An antibody Fv against a DUF2188 domain-containing protein from Leifsonia

The surface covered by the antibody comprised a helix rich in basic residues, the loop following it, and neighbouring strands bearing hydrophobic side chains. It belonged to a DUF2188 domain-containing protein from Leifsonia, of which the sequence below may be one domain. All structures and binding effects described here were computed, not measured.

Target: MARLIYGKLVELTDQAVRYRFAENQDEQWDGTLVIPRADPEAWYVDGAEERSSSAAAIVAKARRAFDRTGEWPEGVAFQS

Starting antibody: VH: EVQLVESGGGLIQPGGSLRLSCAASGLTISDKMMSWVRQAPGKGLEWVSVIRGDGDTYYADSVKGRFTISRDNSKNTLYLQMNSLRAEDTAVYYCARDNNMFNSWGQGTLVTVSS VL: DIQMTQSPSSLSASVGDRVTITCQASQDIGDDLNWYQQKPGKAPKLLIYDASFLQTGVPSRFSGSGSGTDFTFTISSLQPEDIATYYCQQQYEVELTFGQGTRLEIK

Predicted complex (target, then binder):
């Protein structure tokens, strides 16, 4: 089954980038992920011990967009 | 609302030069990825050049060494300097905002290279 | 360069028909594929981004699918205003390429 995974940029600082993310287009956010700019591989879900597959997909898309453009995208969409 | 307005097109002889401008409003382009895309009469779309948010530039092979993309942040304007123009450069030139899709385009400006 | 090959180059169909256009990339581009509509004398208009996501304001009869190298664009029920040329475009690398275009006409 295809699932829509959606991310919205909510904070961009010199140290970190934050996205709210949700698995469906129902606009009920599942959480906030954090990408440290100095070490993007160390990303995490705020207030959680585990990385969800939805958050991982948004991180991967956001990082690829940044690598291509030099800009962190305002919105990220991924279909699994 | 983002608006992109191209200007500077016209008729020029082979070997000549033109500078195209793309004035932006509703978007500050200083740290944004912006592209030029062209379309020869009756033909398809061809990507020409891009400037990234960090200032790095890239060009299609067909224009490398002859065209230069740049921007003037104080005027919020993107430029394409076209030198050593050839007949095959005849096209409508569009500027477009590139945020991993071209969701904002100008209206285009026509460049005709003819003897 | 990543080459994008569209099929067909032109197509004639009736109002109400289902229309399918395909696009093939010369290498795996994930879902980094966009679809545009262009009417004569106008700038292209984005319809579908990231292979399958509908741009805001685009009618739901338009859809896209695919990943990797093979992509499909569909109009579920053709309308008279859909007469246009359609282009796919990879956004996988900095150097972009478009398909050659598919001219769609109404019978």
């Amino acid at each position: 089954m295809a699932r829509l995974i959606y991310g919205k940029l909510v904070e961009l600082t010199d140290q970190a980038v934050r996205y709210r993310f949700a698995e469906n287009q129902d606009e009920q956010w599942d959480g906030t992920l954090v990408i440290p700019r100095a070490d993007p591989e160390a990303w995490y879900v705020d207030g959680a011990e585990e990385r969800s597959s939805s958050a991982a997909a948004i991180v991967a898309k956001a990082r690829r967009a940044f690598d291509r453009t030099g800009e962190w995208p305002e919105g990220v969409a991924f279909q699994s | 609302e983002v608006q992109l307005v191209e200007s500077g097109g016209g008729l020029i002889q082979p070997g000549g030069s033109l500078r195209l401008s793309c004035a932006a409003s509703g978007l500050t382009i200083s740290d944004k990825m912006m592209s030029w895309v062209r379309q020869a009469p009756g033909k398809g779309l061809e990507w020409v050049s891009v400037i990234r948010g960090d200032g790095d530039t890239y060009y299609a092979d067909s224009v490398k060494g002859r065209f230069t993309i740049s921007r003037d942040n104080s005027k919020n304007t993107l430029y394409l300097q076209m030198n050593s123009l050839r007949a095959e450069d005849t096209a409508v030139y569009y500027c477009a905002r590139d945020n991993n899709m071209f969701n904002s385009w100008g209206q285009g400006t026509l460049v005709t290279v003819s003897s | 360069d990543i080459q994008m090959t569209q099929s067909p180059s032109s197509l004639s169909a009736s109002v109400g028909d289902r229309v399918t256009i395909t696009c093939q990339a010369s290498q795996d581009i994930g879902d980094d594929l966009n679809w545009y509509q262009q009417k004569p004398g106008k700038a292209p208009k984005l319809l579908i981004y990231d292979a399958s996501f509908l741009q805001t304001g685009v009618p739901s009869r338009f859809s896209g699918s695919g990943s990797g190298t093979d992509f499909t664009f569909t109009i579920s029920s053709l309308q008279p205003e859909d007469i246009a040329t359609y282009y796919c475009q990879q956004q996988y690398e900095v150097e972009l390429t478009f398909g050659q275009g598919t001219r769609l006409e109404i019978k």

Heavy- and light-chain residues carry the prefixes H: and L: and are numbered sequentially along each chain; unprefixed residues belong to the target. Each variant was made from, and compared with, the reference: the best design so far, initially the starting antibody.

1. The first variant combined H:methionine 33 to arginine, H:aspartate 56 to alanine and H:asparagine 100 to serine. H:Met33 in CDR-H1 had rested against Arg68 and Thr69, its backbone hydrogen-bonding to Glu71. H:Asn100 in CDR-H3 had touched Ala65 and hydrogen-bonded to Arg68, while H:Asp56 in CDR-H2 had no steady contact. The replacements were predicted to weaken binding greatly. No reliable arrangement of the complex emerged, so repulsion between the new arginine and Arg68 remained only a possibility.

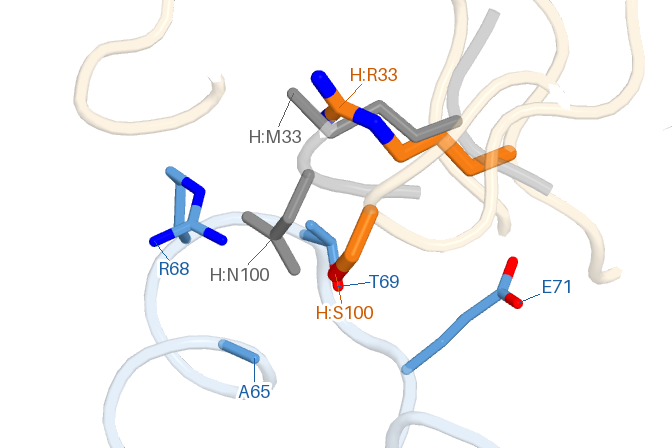
H:methionine 33 to arginine and H:asparagine 100 to serine, with old side chains gray, new ones orange, and target residues Ala65, Arg68, Thr69 and Glu71 blue. Here and below, any dashes link polar atoms that lie close in one sampled model; a bond that most other predictions lack is treated as absent in the text.

2. H:aspartate 31 to histidine in CDR-H1 accompanied H:arginine 52 to glutamate in CDR-H2. The aspartate had grazed Glu71, and the arginine had hydrogen-bonded to the Asp67 backbone. In prediction, this variant fell far short of the reference. The antibody could not be placed with confidence. Glutamate cannot donate arginine's hydrogen bond, which may have contributed.

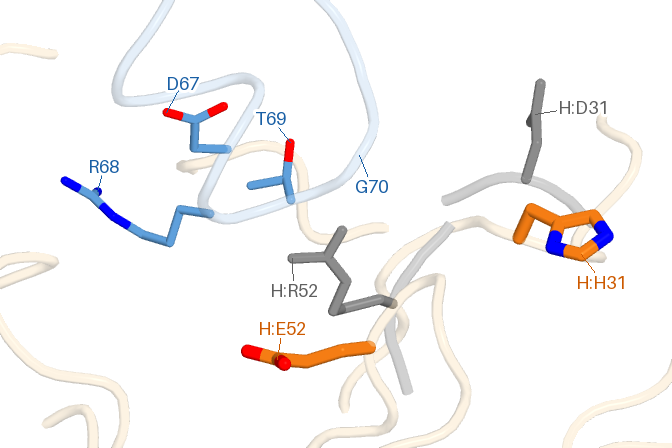
H:arginine 52 to glutamate and H:aspartate 31 to histidine, with Asp67, Arg68, Thr69 and Gly70.

3. H:phenylalanine 102 to aspartate in CDR-H3 was paired with L:aspartate 32 to glutamate in CDR-L1. The phenylalanine had lacked a steady contact, whereas L:Asp32 had formed salt bridges with Lys61 and Arg64. Modelled binding was tighter, and this variant became the reference. L:Glu32 lay against Arg64 and kept that salt bridge alone, H:Asp102 brushed Glu74, and H:Met101 met Gly75. Arg68 lost its contacts with H:Met33, H:Asp98 and H:Asn100. The longer acid may have suited Arg64 better, but neither replacement was tested separately.

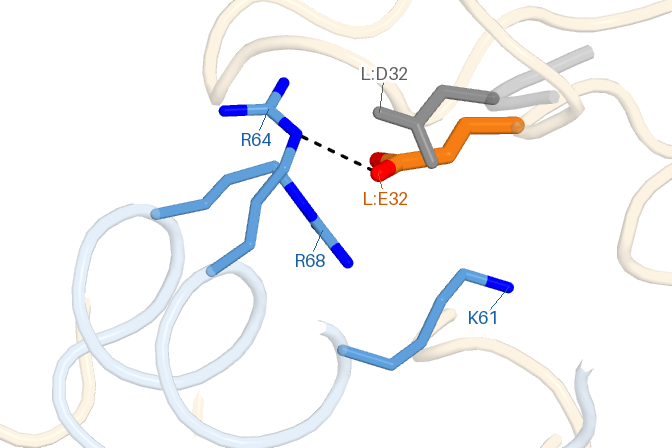
L:aspartate 32 to glutamate, with Lys61, Arg64 and Arg68.

4. L:tyrosine 49 to methionine in the framework came with L:phenylalanine 53 to leucine in CDR-L2. The tyrosine had just reached Ala77, while the phenylalanine had covered the strand residues Leu4, Tyr6, Ala77, Phe78 and Gln79. With both swapped in, the antibody was expected to bind much like the reference, which was retained. L:Met49 made no steady contact, and L:Leu53 touched only Leu4 and Ala77, suggesting that this patch did not require an aromatic ring.

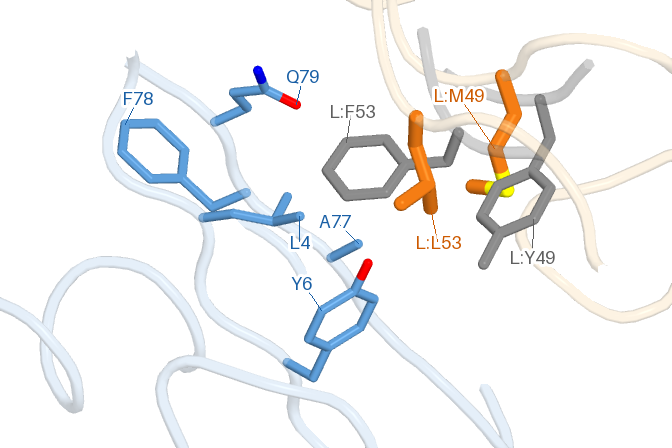
L:phenylalanine 53 to leucine and L:tyrosine 49 to methionine, with Leu4, Tyr6, Ala77, Phe78 and Gln79.

5. L:glutamine 91 to leucine altered a CDR-L3 residue whose backbone had hydrogen-bonded to Arg68. Applied to the reference, it favored predicted binding and was carried forward. Leucine preserved the bond and also packed against Arg68, although L:Glu32 ceased packing against Arg64. Arginine has a hydrocarbon stem as well as a charged tip, and leucine plausibly complemented that nonpolar portion.

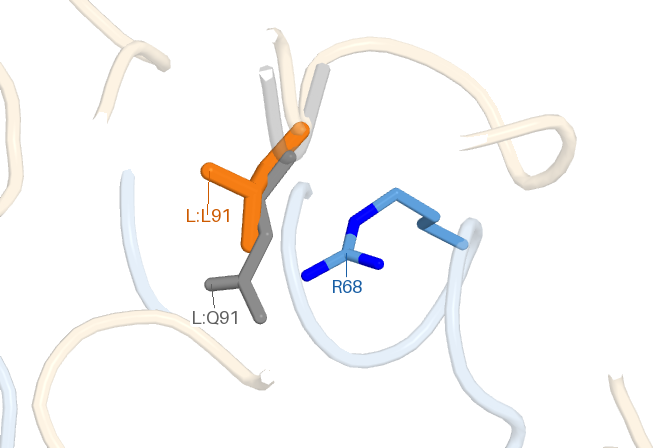
L:glutamine 91 to leucine, with Arg68.

6. H:glycine 53 to aspartate in CDR-H2 was combined with L:leucine 91 to tyrosine. The glycine had shared a backbone-to-backbone hydrogen bond with Thr69, and the leucine had held Arg68. Once both were introduced, the computed interaction weakened sharply. The antibody shifted, and H:Asp53 pressed against Thr69 and Gly70 without the backbone bond. L:Tyr91 kept its Arg68 contacts and H:Asp98 regained a salt bridge there, but other links disappeared, including that between H:Met33 and Glu71. Crowding at the target's loop was a plausible cause, though the tyrosine may have shared responsibility.

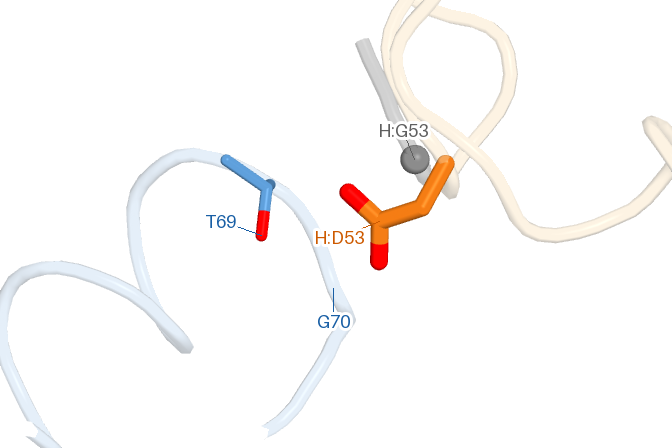
H:glycine 53 to aspartate, with Thr69 and Gly70, the old antibody superimposed on the new pose.

7. H:glycine 53 to tyrosine and H:aspartate 54 to serine changed the backbone partner of Thr69 and its neighbour, which had skimmed Gly70. The pair greatly weakened predicted binding. H:Tyr53 retained the backbone bond and leaned on Gly70, H:Ser54 had no steady partner, and H:Lys32 stopped packing against Glu71. Both variants lacking this glycine thus fared badly, hinting at little room for a side chain, although neither isolated it.

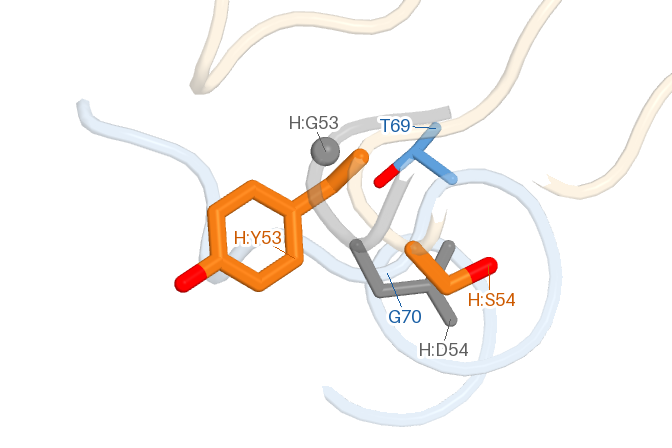
H:glycine 53 to tyrosine and H:aspartate 54 to serine, with Thr69 and Gly70.

8. L:valine 94 to glutamine replaced a CDR-L3 residue in marginal contact with Arg68. The variant roughly matched the reference in prediction and was not adopted. Glutamine hydrogen-bonded to the Arg68 backbone, while L:Glu32 gained packing against Arg64 and a salt bridge with Arg68. H:Asn99 lost its hydrogen bond to Arg68, so the polar gains and losses may have cancelled.

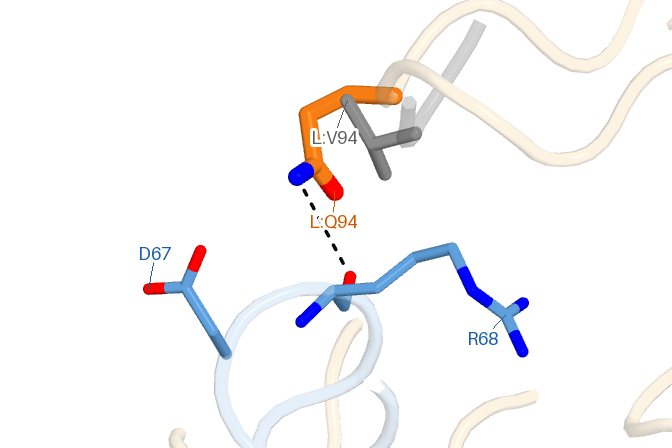
L:valine 94 to glutamine, with Asp67 and Arg68.

9. L:leucine 91 to phenylalanine enlarged a side chain that had lain against Arg68. Modelled binding was looser than that of the reference. Phenylalanine kept both the packing and the backbone bond, and the surrounding changes repeated those of the neutral eighth variant. The contacts therefore did not explain the decline; a rigid ring perhaps fitted less well than leucine.

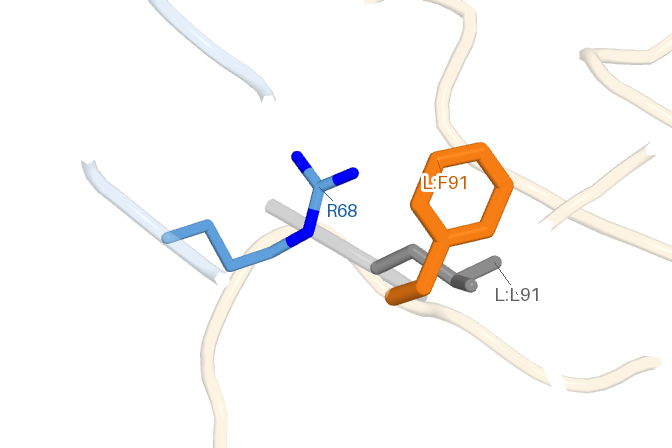
L:leucine 91 to phenylalanine, with Arg68.

10. H:arginine 97 to tyrosine changed the CDR-H3 residue that had formed a salt bridge with Glu71. With tyrosine in place, the antibody was predicted to be a far weaker binder. H:Tyr97 hydrogen-bonded to Glu71, while Arg68 gained packing from L:Val94 and lost its bond to H:Asn99. A neutral donor apparently could not substitute for a positive charge beside this carboxylate.

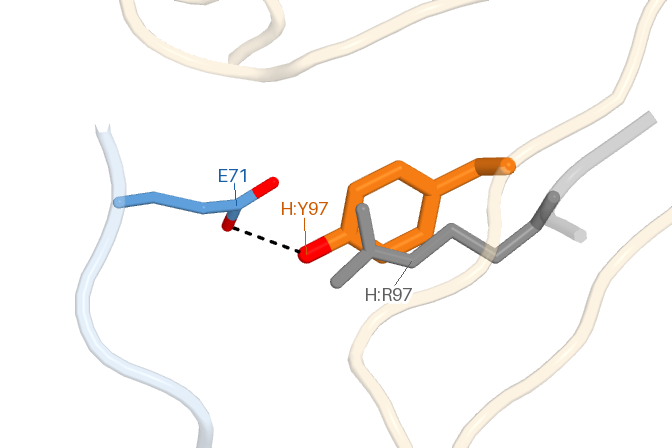
H:arginine 97 to tyrosine, with Glu71.

11. H:methionine 33 to threonine was joined by H:methionine 101 to tyrosine in CDR-H3. H:Met33 had touched Thr69 and bonded through its backbone to Glu71, and H:Met101 had covered Gly75 and Val76. Together the replacements disfavored computed binding. H:Thr33 added hydrogen bonds to Glu71 and the Thr69 backbone, H:Tyr101 exchanged Val76 for Glu74, and H:Asn99 released Arg68. The new bonds may not have repaid the cost of burying polar groups in place of flexible, nonpolar methionines.

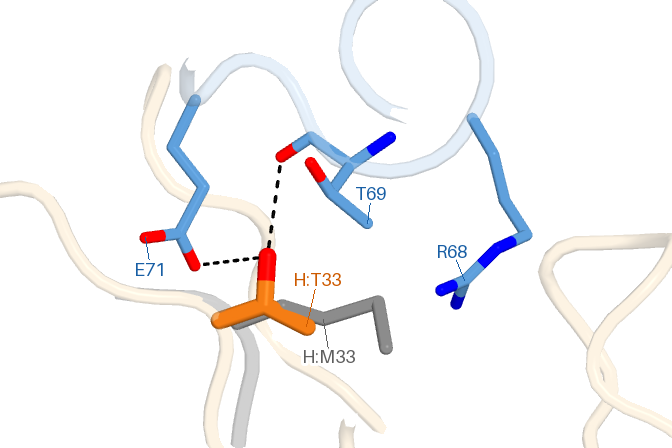
H:methionine 33 to threonine, with Arg68, Thr69 and Glu71.

12. H:arginine 97 to serine returned to the salt-bridge partner of Glu71. Once serine was introduced, the modelled interaction weakened greatly. H:Ser97 made no steady contact. H:Lys32 formed its own salt bridge with Glu71 without rescuing the variant, suggesting that the placement of the charge mattered as well as its presence.

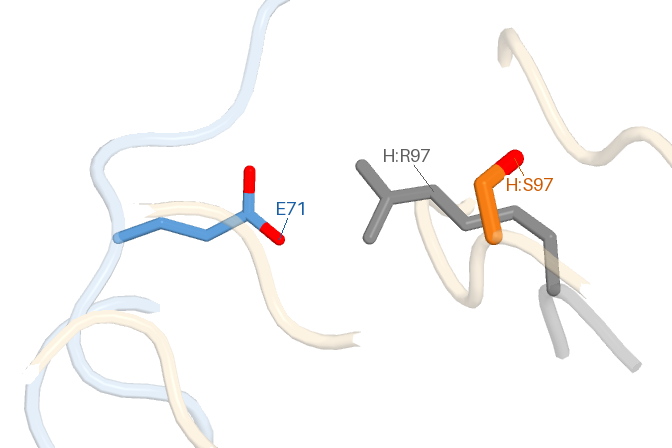
H:arginine 97 to serine, with Glu71.

13. L:leucine 91 to aspartate and L:tyrosine 92 to glutamate placed acids in CDR-L3. The old residues had engaged Arg68 and Arg64, respectively, through packing and backbone hydrogen bonds. The pair was predicted to weaken binding. L:Asp91 added a salt bridge with Arg68 and L:Glu32 gained one with Lys61, but L:Glu92 only grazed the arginines. Extra charge pairing seemingly failed to offset the lost hold on Arg64 or the cost of stripping water from the acids.

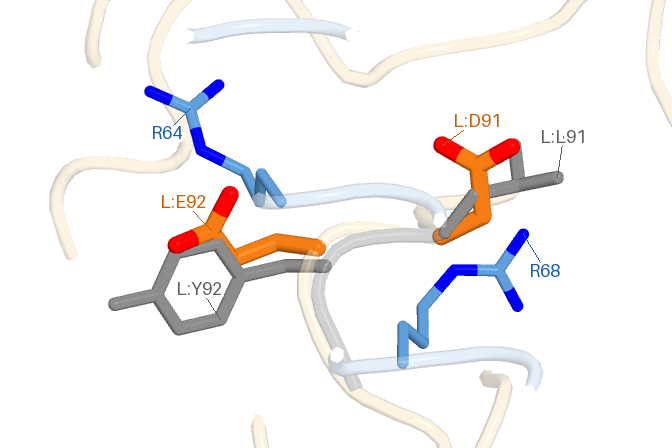
L:leucine 91 to aspartate and L:tyrosine 92 to glutamate, with Arg64 and Arg68.

14. This variant combined H:aspartate 98 to methionine in CDR-H3, L:phenylalanine 53 to isoleucine and L:valine 94 to glutamine. The aspartate had no steady contact in the reference, the phenylalanine had covered the strand patch, and the valine had brushed Arg68. The set outperformed the reference in prediction and succeeded it. L:Ile53 covered the patch except for Tyr6, L:Gln94 bonded to the Arg68 backbone, and H:Met98 found no steady partner. H:Asn100 gained a hydrogen bond to the Gly75 backbone, while those from H:Asn99 to Arg68 and L:Ser52 to Gln79 disappeared. Since the glutamine alone had been neutral, the gain probably required one or both of its companions.

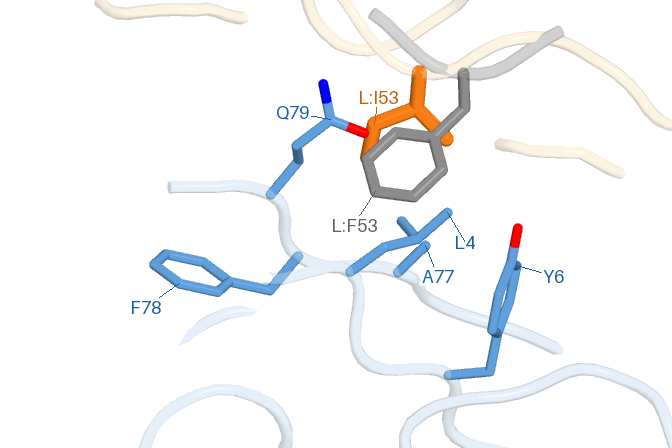
L:phenylalanine 53 to isoleucine, with Leu4, Tyr6, Ala77, Phe78 and Gln79.

15. H:methionine 33 to phenylalanine came with L:isoleucine 53 to phenylalanine and L:glutamine 94 to isoleucine. The methionine had engaged Thr69 and Glu71, the isoleucine the strands, and the glutamine the Arg68 backbone. Computed binding was looser than that of the reference. H:Phe33 kept methionine's contacts, L:Phe53 reached Tyr6 instead of Gln79, and L:Ile94 traded a hydrogen bond for packing. Lost contacts between H:Lys32 and Glu71 and between H:Asn100 and Gly75 may have contributed, but no single replacement could be blamed.

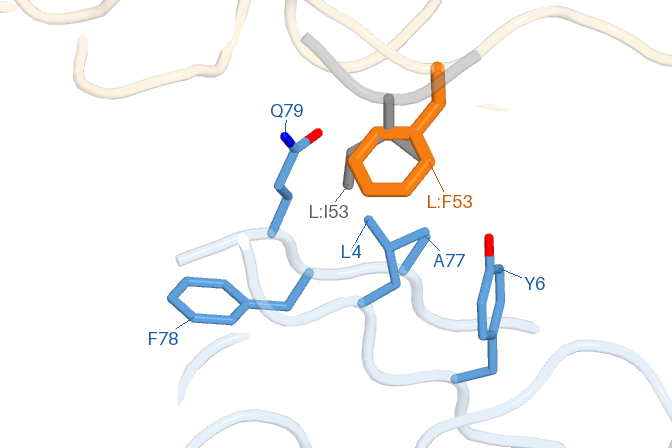
L:isoleucine 53 to phenylalanine, with Leu4, Tyr6, Ala77, Phe78 and Gln79.

16. H:arginine 97 to threonine was paired with H:aspartate 102 to asparagine. The arginine had bridged to Glu71, and the aspartate had lightly touched Glu74 and Gly75. Applied to the reference, the pair disfavored predicted binding. H:Asn102 hydrogen-bonded to Glu74, but H:Thr97 had no steady contact, and the bonds from H:Met33 to Glu71 and H:Asn100 to Gly75 were lost. Given the earlier single replacements of H:Arg97, the missing salt bridge was the likeliest cause.

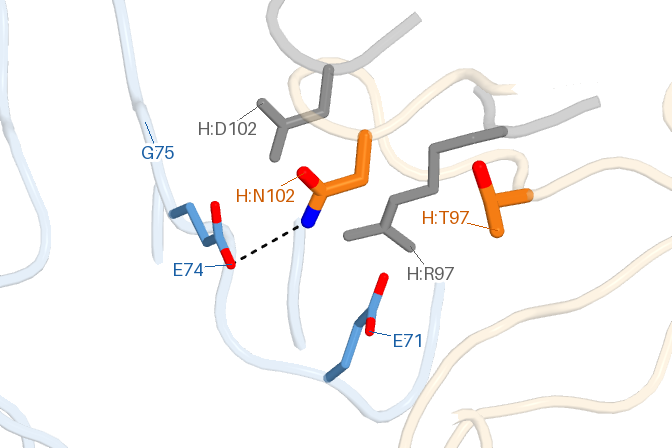
H:aspartate 102 to asparagine and H:arginine 97 to threonine, with Glu71, Glu74 and Gly75.

The best design overall was variant 14, predicted to bind far better than the starting antibody. It carried H:Met98, H:Asp102, L:Glu32, L:Ile53, L:Leu91 and L:Gln94, and its interface was modelled with confidence.

Final antibody: VH: EVQLVESGGGLIQPGGSLRLSCAASGLTISDKMMSWVRQAPGKGLEWVSVIRGDGDTYYADSVKGRFTISRDNSKNTLYLQMNSLRAEDTAVYYCARMNNMDNSWGQGTLVTVSS VL: DIQMTQSPSSLSASVGDRVTITCQASQDIGDELNWYQQKPGKAPKLLIYDASILQTGVPSRFSGSGSGTDFTFTISSLQPEDIATYYCQQLYEQELTFGQGTRLEIK

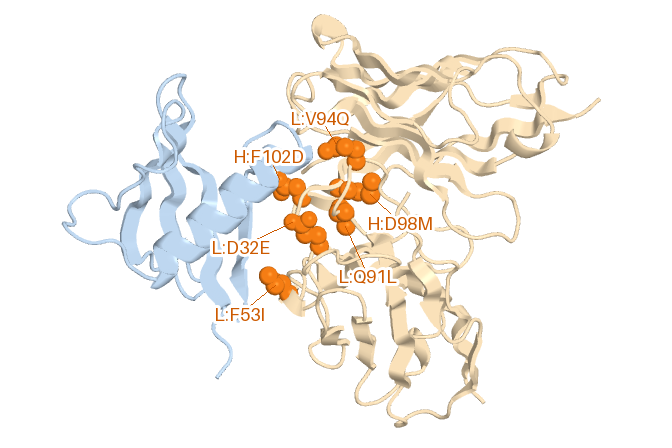
The final complex, with the target pale blue, the antibody pale orange, and side chains differing from the start as orange spheres.

At the target's loop and the adjoining helix end, the predictions favored H:Arg97 opposite Glu71, the clearest preference seen. Less directly, they supported H:Gly53 beside Thr69, H:Arg52 as a donor to the Asp67 and Arg68 backbones, and the flexible, nonpolar H:Met33 and H:Met101. Along the basic helix, the favored design set L:Asp31 and L:Asp50 against Lys61, L:Glu32 against Arg64 and Arg68, and the L:Tyr92 backbone against Arg64. L:Leu91 was preferred to glutamine or phenylalanine, although its Arg68 contact did not persist in the final model. The strands accepted a hydrophobic residue at L:53, whether aliphatic or aromatic. The predictions argued against removing the charge at H:97, placing a ring at L:91 and, less certainly, adding a side chain at H:53 or giving up nonpolar packing for extra polar bonds.